The target is a YgiT-type zinc finger protein from a Candidatus Woesearchaeota archaeon, possibly one domain of it.

Target sequence: MKKCYICGKGELKKKIIPYKLYGIEVGKYKGEKCTKCGEVFYSEEEVDRMTKRVKELGLWGLETKTKVTKVGNSLDIRINKKIVEFLNIKQGEEVTIYPESKGKLVITI

Starting nanobody, numbered sequentially along the chain: QVQLQESGGGLVQAGGSLRLSCAASGSNLFFRPMTWYRQAPGKQREWVATMGLQGNIHYASSVEGRFTLSRDNAKNTVYLQMNSLKPEDTAVYYCNLVRGGRAYWGQGTQVTVSS

Predicted complex (target, then binder):
């Protein structure tokens, strides 16, 4: 068995491993999992299949950068079109907003 | 050809902050673990933090709570935000990408924390 590329201490075991993105199951793919640190490595062939499936599911490119905008004495954050479509956000919808930490804002739809 | 380039190192006072970048070319970062290591003079290379395939992030205990790993997939870049720096954090910082059963390394960026 190969040693883990990251920790160097565990062995890599071949497994079928589910991959999820944004809470959506993309699929199950052949991978190698470290017995010590738990990190997972996929072949490039599997990565190509994963990429194709992520694009088919409309999940490619949902992580974006945006700038905070000042409106009067308050600040606004624009939610881009892809995120609005993925989450099915409607105008007028009430959401819950709270800080999860000093660096993280959570919006619950 | 896969190439990694670190940047953002420098000299900073203890308690200060730095943000390191690792820009990749020849491969996207998606579905592949990205890792930061550091090496102080005369010491073995030390694991610092890993961003796993599903966005799960792991930190070495010596940096947890002070360092934050993030990514920008559009720029093919991983960031290491280093806060509350200590002289013990002085090292050359390397990023690493594992792709197709091979490990790829950047040339490193020097971080020096003065007391």
């Amino acid at each position: 068995m190969k040693k883990c590329y990251i920790c160097g201490k565990g062995e890599l075991k071949k497994k079928i491993i589910p991959y999820k993105l944004y809470g959506i199951e993309v699929g199950k793919y052949k991978g190698e999992k470290c017995t010590k640190c738990g990190e997972v490595f996929y072949s490039e062939e599997e990565v190509d299949r994963m990429t194709k499936r992520v694009k088919e599911l409309g999940l490619w490119g949902l992580e974006t950068k945006t700038k905070v905008t000042k409106v009067g004495n308050s600040l606004d954050i624009r939610i881009n079109k892809k995120i609005v479509e993925f989450l099915n956000i409607k105008q007028g919808e009430e959401v819950t907003i709270y800080p999860e930490s000093k660096g993280k804002l959570v919006i619950t739809i | 050809q896969v190439q990694l380039q670190e940047s953002g190192g420098g000299l900073v006072q203890a308690g200060g902050s730095l943000r390191l970048s690792c820009a990749a070319s020849g491969s996207n970062l998606f579905f592949r673990p990205m890792t930061w290591y550091r090496q102080a003079p005369g010491k073995q290379r030390e694991w610092v933090a890993t961003m796993g395939l599903q966005g799960n992030i792991h930190y070495a205990s010596s940096v947890e709570g002070r360092f934050t790993l993030s990514r920008d997939n559009a720029k093919n870049t991983v960031y290491l935000q280093m806060n509350s720096l200590k002289p013990e954090d002085t090292a050359v910082y390397y990023c690493n990408l594992v792709r197709g059963g091979r490990a790829y390394w950047g040339q490193g960026t020097q971080v020096t924390v003065s007391s």

All structures and binding effects described here are computed, and none has been measured.

## Variant 1: Q54S

What happens when the binder's Q54, in CDR2, is shortened to serine?

Result: The modelled interface improves, and this variant becomes the current lead. Glutamine hydrogen-bonded to the backbone of target P18 and rested against Y19, whereas serine only grazes Y19 and K20. Elsewhere, binder T35 gains contact with target I6. The smaller residue may let the nanobody settle differently, but the contacts offer no clear explanation.

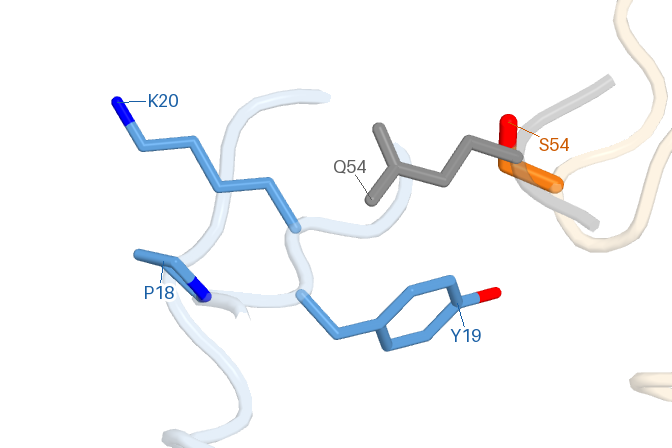
Q54S near target P18, Y19 and K20, with the old side chain gray, the new one orange and the target's residues blue. Each close-up shows one of several predicted models, with close polar atoms joined by dashes; the description keeps to bonds found in a majority of the models.

## Variant 2: F30L/R99Y

Can leucine replace F30 in CDR1 while tyrosine replaces R99 in CDR3?

Result: The variant is far less likely to bind, by the model, and has no reliable placement on the target. In the lead, F30 lies against target L21 and W60, and R99 forms a salt bridge with target E44. The pair removes both an aromatic ring and a positive charge, and either loss could matter.

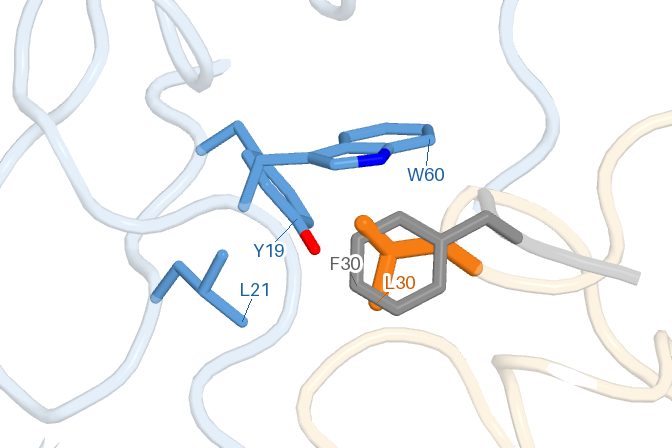
The F30L site with target Y19, L21 and W60.

## Variant 3: R32K/G52D

What follows from lysine at CDR1 position 32 together with aspartate at CDR2 position 52?

Result: The pair is predicted to weaken binding. R32 formed a salt bridge with target E44, but lysine only brushes E44 and V47. Aspartate, like glycine, hardly reaches target E39. Binder Y37 gains a hydrogen bond to the backbone of target Y5, while T35 loses its contact with I6. The missing salt bridge is a plausible cause, though neither mutation is isolated.

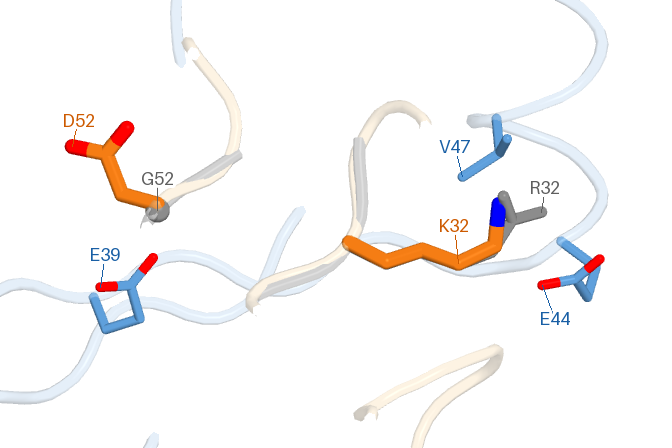
R32K/G52D with target E39, E44 and V47.

## Variant 4: P33Q

How does CDR1 respond to glutamine in place of P33?

Result: The modelled interface deteriorates sharply, leaving no dependable binding pose. Proline sits against target E39 and F41. Its compact ring also restricts the backbone, so a long, flexible, polar replacement may cost both local fit and loop shape.

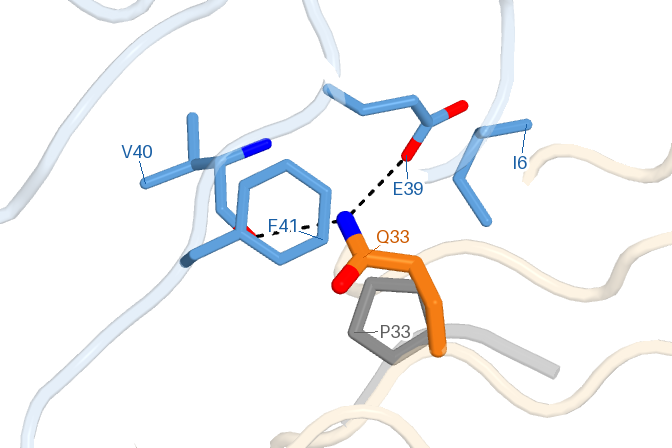
P33Q with target I6, E39, V40 and F41.

## Variant 5: A103Q

What does glutamine do in place of A103 in CDR3?

Result: This mutation is predicted to strengthen binding and joins Q54S in the current lead. Alanine had no consistent contact with the target. Glutamine lies against target Y5 and hydrogen-bonds to its backbone, so its added reach and amide group probably account for the gain.

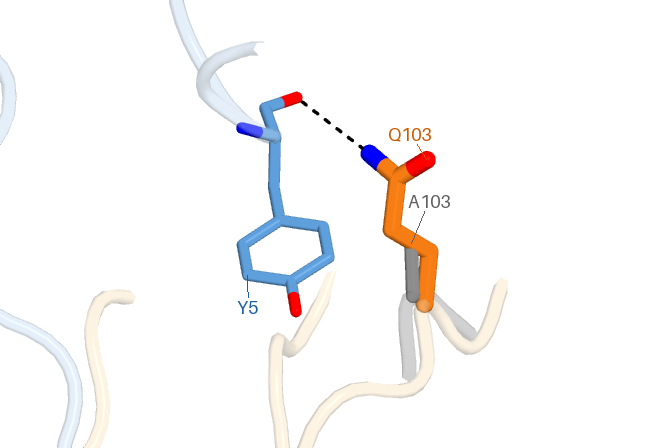
A103Q beside target Y5.

## Variant 6: F30G/R32K

What if CDR1 takes glycine at position 30 and lysine at position 32?

Result: By the model, the variant is much less likely to bind, and it cannot be placed with confidence. In the lead, F30 contacts target W60 and R32 pairs with target E44. Glycine removes the ring and loosens the backbone, while lysine offers fewer hydrogen-bonding options than arginine. Their separate effects are unknown.

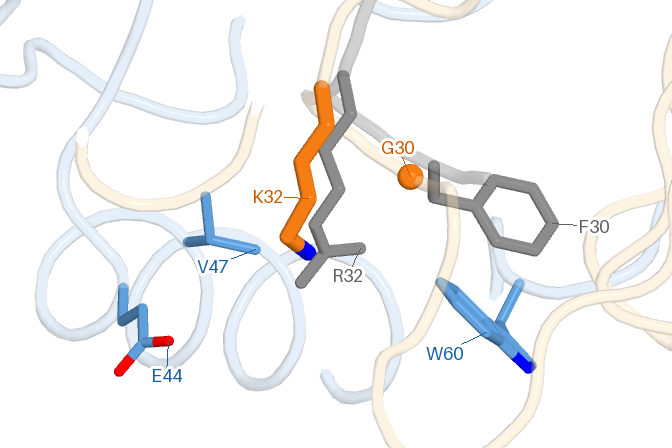
F30G/R32K with target E44, V47 and W60.

## Variant 7: L29I

Does it matter whether CDR1 carries leucine or isoleucine at position 29?

Result: Predicted binding is essentially unchanged, and the lead keeps L29. Neither residue makes a lasting contact with the target, which fits a neutral exchange between hydrophobic side chains of equal size.

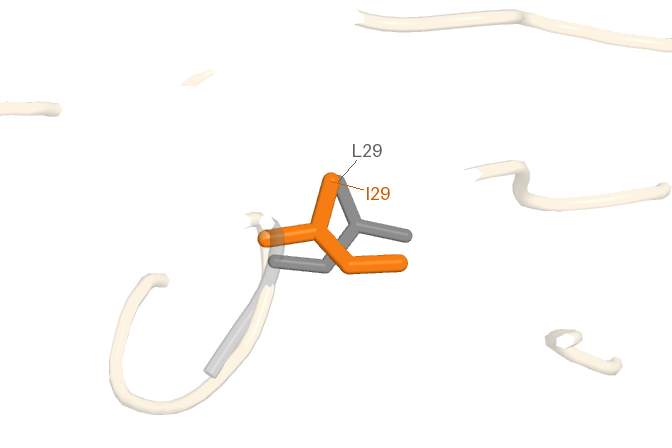
L29I, with no target residue close enough to be drawn.

## Variant 8: P33L

How does hydrophobic leucine fare at CDR1 position 33?

Result: The modelled interface deteriorates. Leucine keeps proline's contact with target F41 but trades E39 for I6, and the backbone of binder L53 gains a hydrogen bond to target Y19. Hydrophobicity alone apparently cannot replace proline's shape or rigidity.

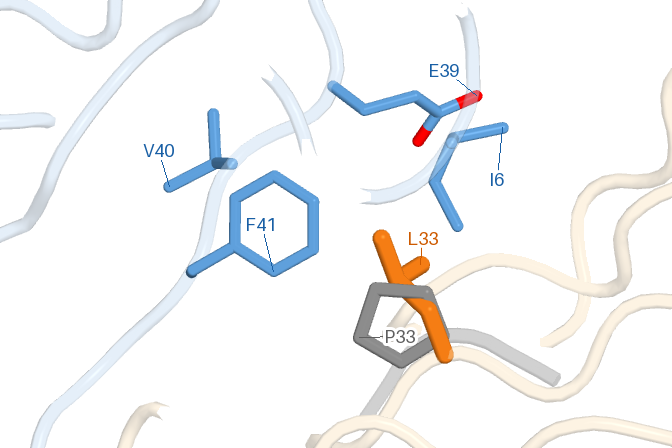
P33L with target I6, E39, V40 and F41.

## Variant 9: F31M/G52D

What comes of methionine at CDR1 position 31 combined with aspartate at CDR2 position 52?

Result: The variant is about as likely to bind as the lead, by the model, and is not carried forward. F31 contacts a largely hydrophobic target patch of Y19, V47, M50, T51, V54 and W60, and methionine retains all but W60. D52 puts a negative charge close to target E39, while binder L53 gains packing and a backbone hydrogen bond with Y19. Gains and losses may cancel.

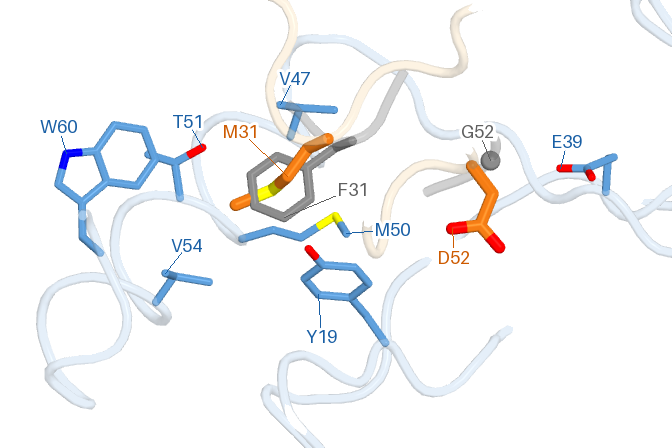
F31M/G52D with target Y19, E39, V47, M50, T51, V54 and W60.

## Variant 10: V98A

What is the effect of trimming V98 in CDR3 to alanine?

Result: Binding is predicted to weaken greatly. Alanine still touches target Y5 and F41, but probably fills the space beside these rings less well than valine. Binder Y37 loses its hydrogen bond to the backbone of target I6. New contacts from binder N28, R32 and L53 to target T51, V47 and E39, respectively, do not compensate.

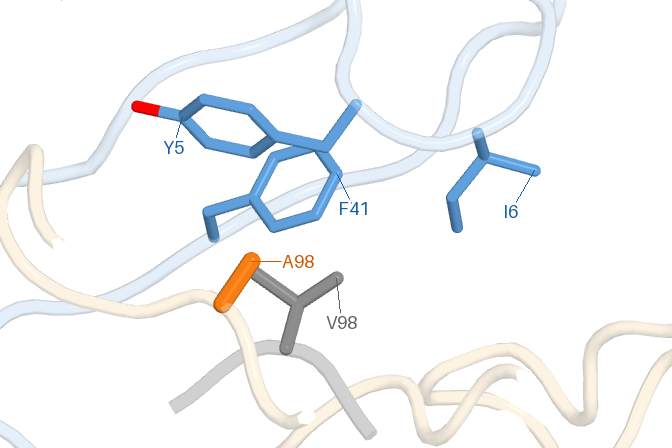
V98A with target Y5, I6 and F41.

## Variant 11: P33M/R99K

Can methionine at CDR1 position 33 accompany lysine at CDR3 position 99?

Result: The modelled interface deteriorates severely. Methionine touches target E39 and F41, as proline did. Lysine stays against target E44 but lacks arginine's salt bridge, despite carrying the same charge. Losing that bridge, proline's rigidity or both could explain the drop.

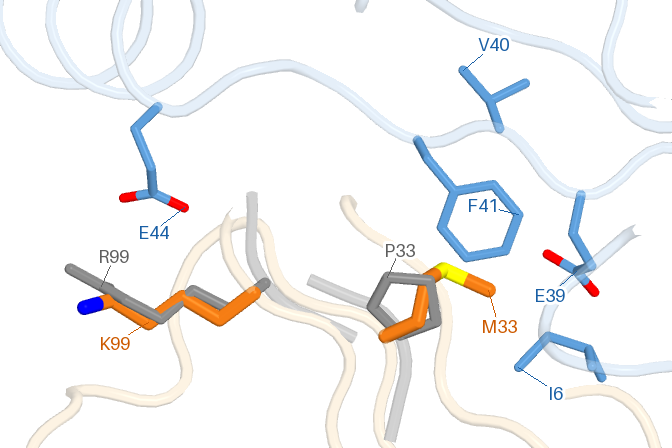
P33M/R99K with target I6, E39, V40, F41 and E44.

## Variant 12: G52Y/R99V

What happens with tyrosine at CDR2 position 52 and valine at CDR3 position 99?

Result: This combination is less likely to bind, by the model. Tyrosine rests on target I6 and E39, where glycine made little contact. Binder R32 adds contact with target V47 and a hydrogen bond to the Y42 backbone. Valine touches target E44 but cannot form a salt bridge, a loss that may outweigh the additions.

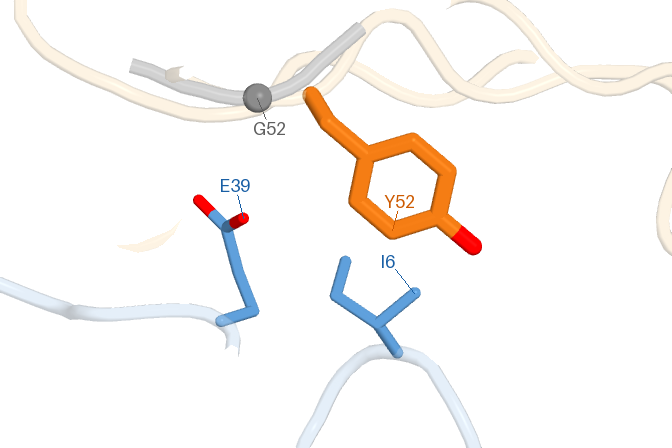
The G52Y site with target I6 and E39.

## Variant 13: L53I

How does isoleucine compare with leucine at CDR2 position 53?

Result: The modelled interface is about as good as before, so the lead stands. Isoleucine preserves the contacts with target V40 and Y42, adds Y19, and hydrogen-bonds through its backbone to E39. These extra contacts bring no evident benefit.

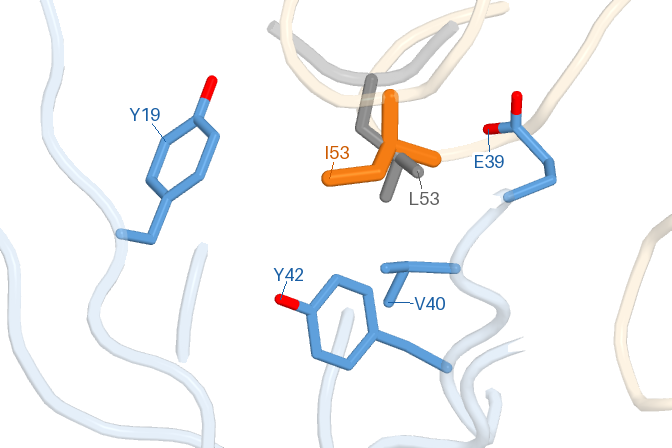
L53I with target Y19, E39, V40 and Y42.

## Variant 14: F30L/F31W

What if the neighbouring CDR1 phenylalanines become leucine and tryptophan?

Result: Together they are predicted to weaken binding. L30 still touches target W60. W31 keeps Y19, V47, M50 and V54, loses W60, and replaces packing against target T51 with a hydrogen bond. Leucine may cover W60 less well, or tryptophan may be too bulky for the patch.

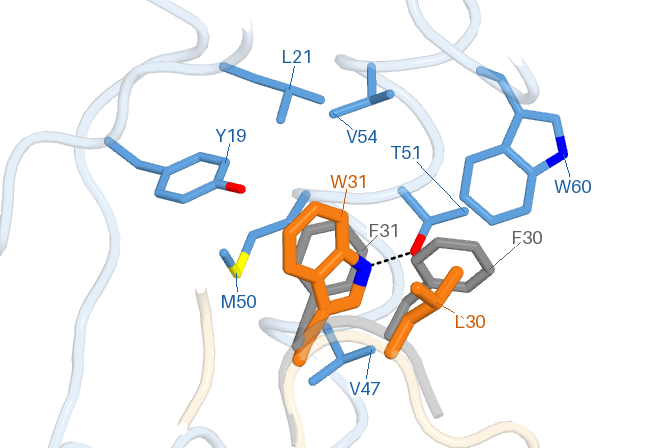
F30L/F31W with target Y19, L21, V47, M50, T51, V54 and W60.

## Variant 15: F31K

How does lysine fare at CDR1 position 31?

Result: The variant is far less likely to bind, by the model, which finds no convincing arrangement of the complex. Phenylalanine nestled among target Y19, V47, M50, T51, V54 and W60. Burying a charge on this mostly nonpolar surface is probably costly.

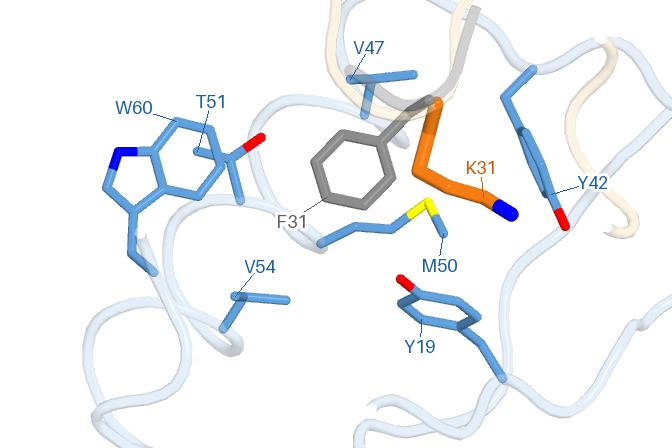
F31K with target Y19, Y42, V47, M50, T51, V54 and W60.

## Variant 16: R32K/G100L

What follows from lysine at CDR1 position 32 plus leucine at CDR3 position 100?

Result: The modelled interface deteriorates markedly. This time lysine keeps the salt bridge with target E44. The G100 backbone hydrogen-bonded to E44, whereas leucine contacts target E32, F41 and Y42 and bonds backbone to backbone with Y42. Binder N28 and L53 gain hydrogen bonds to target T51 and E39, but Y37 loses its bond to I6. Leucine may displace the loop, although its effect is not isolated.

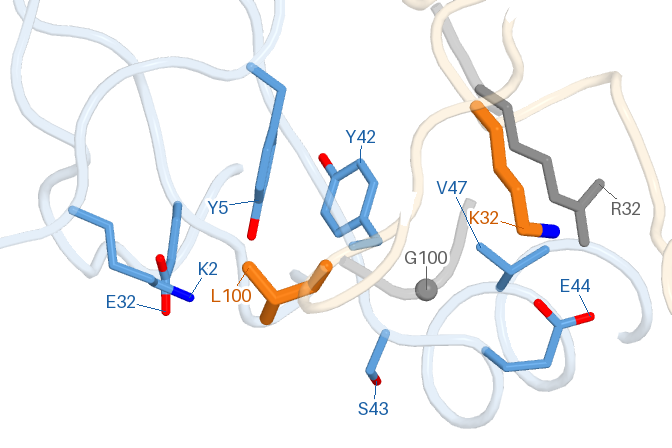
R32K/G100L with target K2, Y5, E32, Y42, S43, E44 and V47.

## Variant 17: P33N

What does asparagine, a short polar residue, do at CDR1 position 33?

Result: The mutation is predicted to weaken binding. Asparagine keeps contact with target F41 and swaps proline's packing on E39 for a hydrogen bond. Binder H58 also bonds to E39. As with the other replacements here, proline's ring seems to matter more than the contacts on offer.

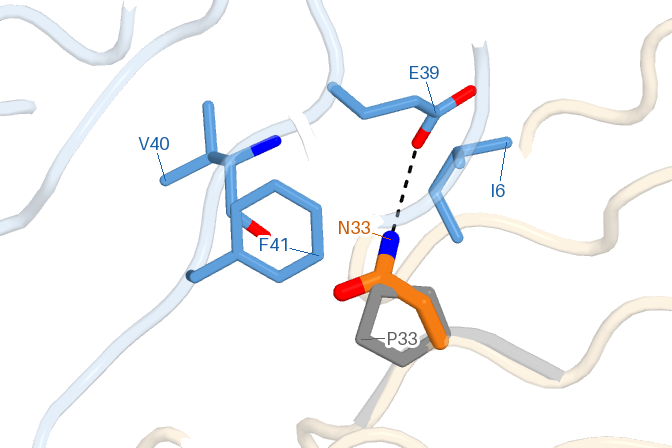
P33N with target I6, E39, V40 and F41.

## Variant 18: M34V/L53S

What happens when M34 in CDR1 becomes valine and L53 in CDR2 becomes serine?

Result: The modelled interface improves, and both mutations enter the current lead. Neither residue at position 34 contacts the target steadily. Leucine packed against target V40 and Y42. Serine keeps the Y42 contact, bonds through its side chain to E39 and the V40 backbone, and through its own backbone to Y19 and E39. This hydrogen-bond network is a plausible source of the gain, but M34V could contribute indirectly.

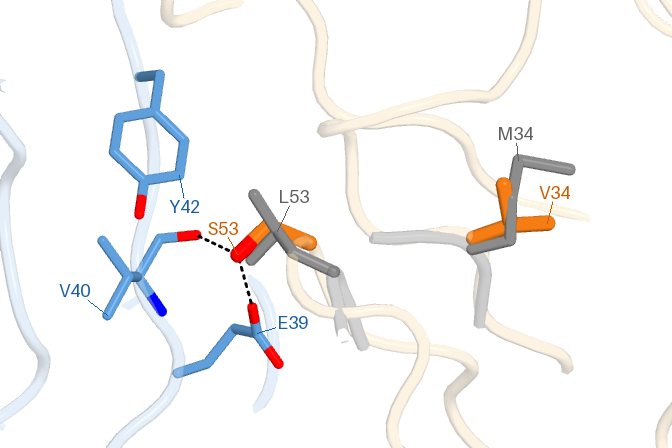
M34V/L53S with target E39, V40 and Y42.

## What this target wants from a binder

The best design overall carries M34V/L53S/Q54S/A103Q. By the model, it is far more likely to bind than the starting nanobody, and its interface is predicted with confidence.

Final sequence: QVQLQESGGGLVQAGGSLRLSCAASGSNLFFRPVTWYRQAPGKQREWVATMGSSGNIHYASSVEGRFTLSRDNAKNTVYLQMNSLKPEDTAVYYCNLVRGGRQYWGQGTQVTVSS

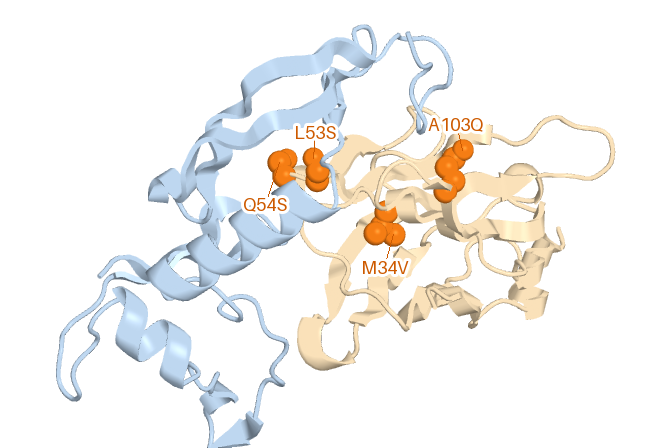
The final complex, with the target pale blue, the binder pale orange and the side chains that differ from the start as orange spheres.

The predictions favor a hydrophobic residue at binder position 31 for the target patch around Y19, V47, M50 and V54. Phenylalanine suits it, and methionine may serve. They also favor keeping F30 against target W60, proline at 33 against E39 and F41, and valine at 98 against Y5 and F41.

Around target E44, the preferred arrangement is arginine at binder positions 32 and 99 with glycine at 100, although these were only changed alongside other mutations. Glutamine at 103 suits target Y5. In CDR2, the model favors serine at 54 and, together with V34, serine at 53, where it hydrogen-bonds to target E39 and V40. Untested framework residues also take part: Y37 meets the backbone of target Y5 and I6, and positions 70 to 73 meet E63 and K65.

The predictions argue against lysine at 31, replacing P33, shrinking V98 or giving up the salt bridges to target E44. Extra contacts alone are a poor guide, since several variants gain them while their modelled interface deteriorates.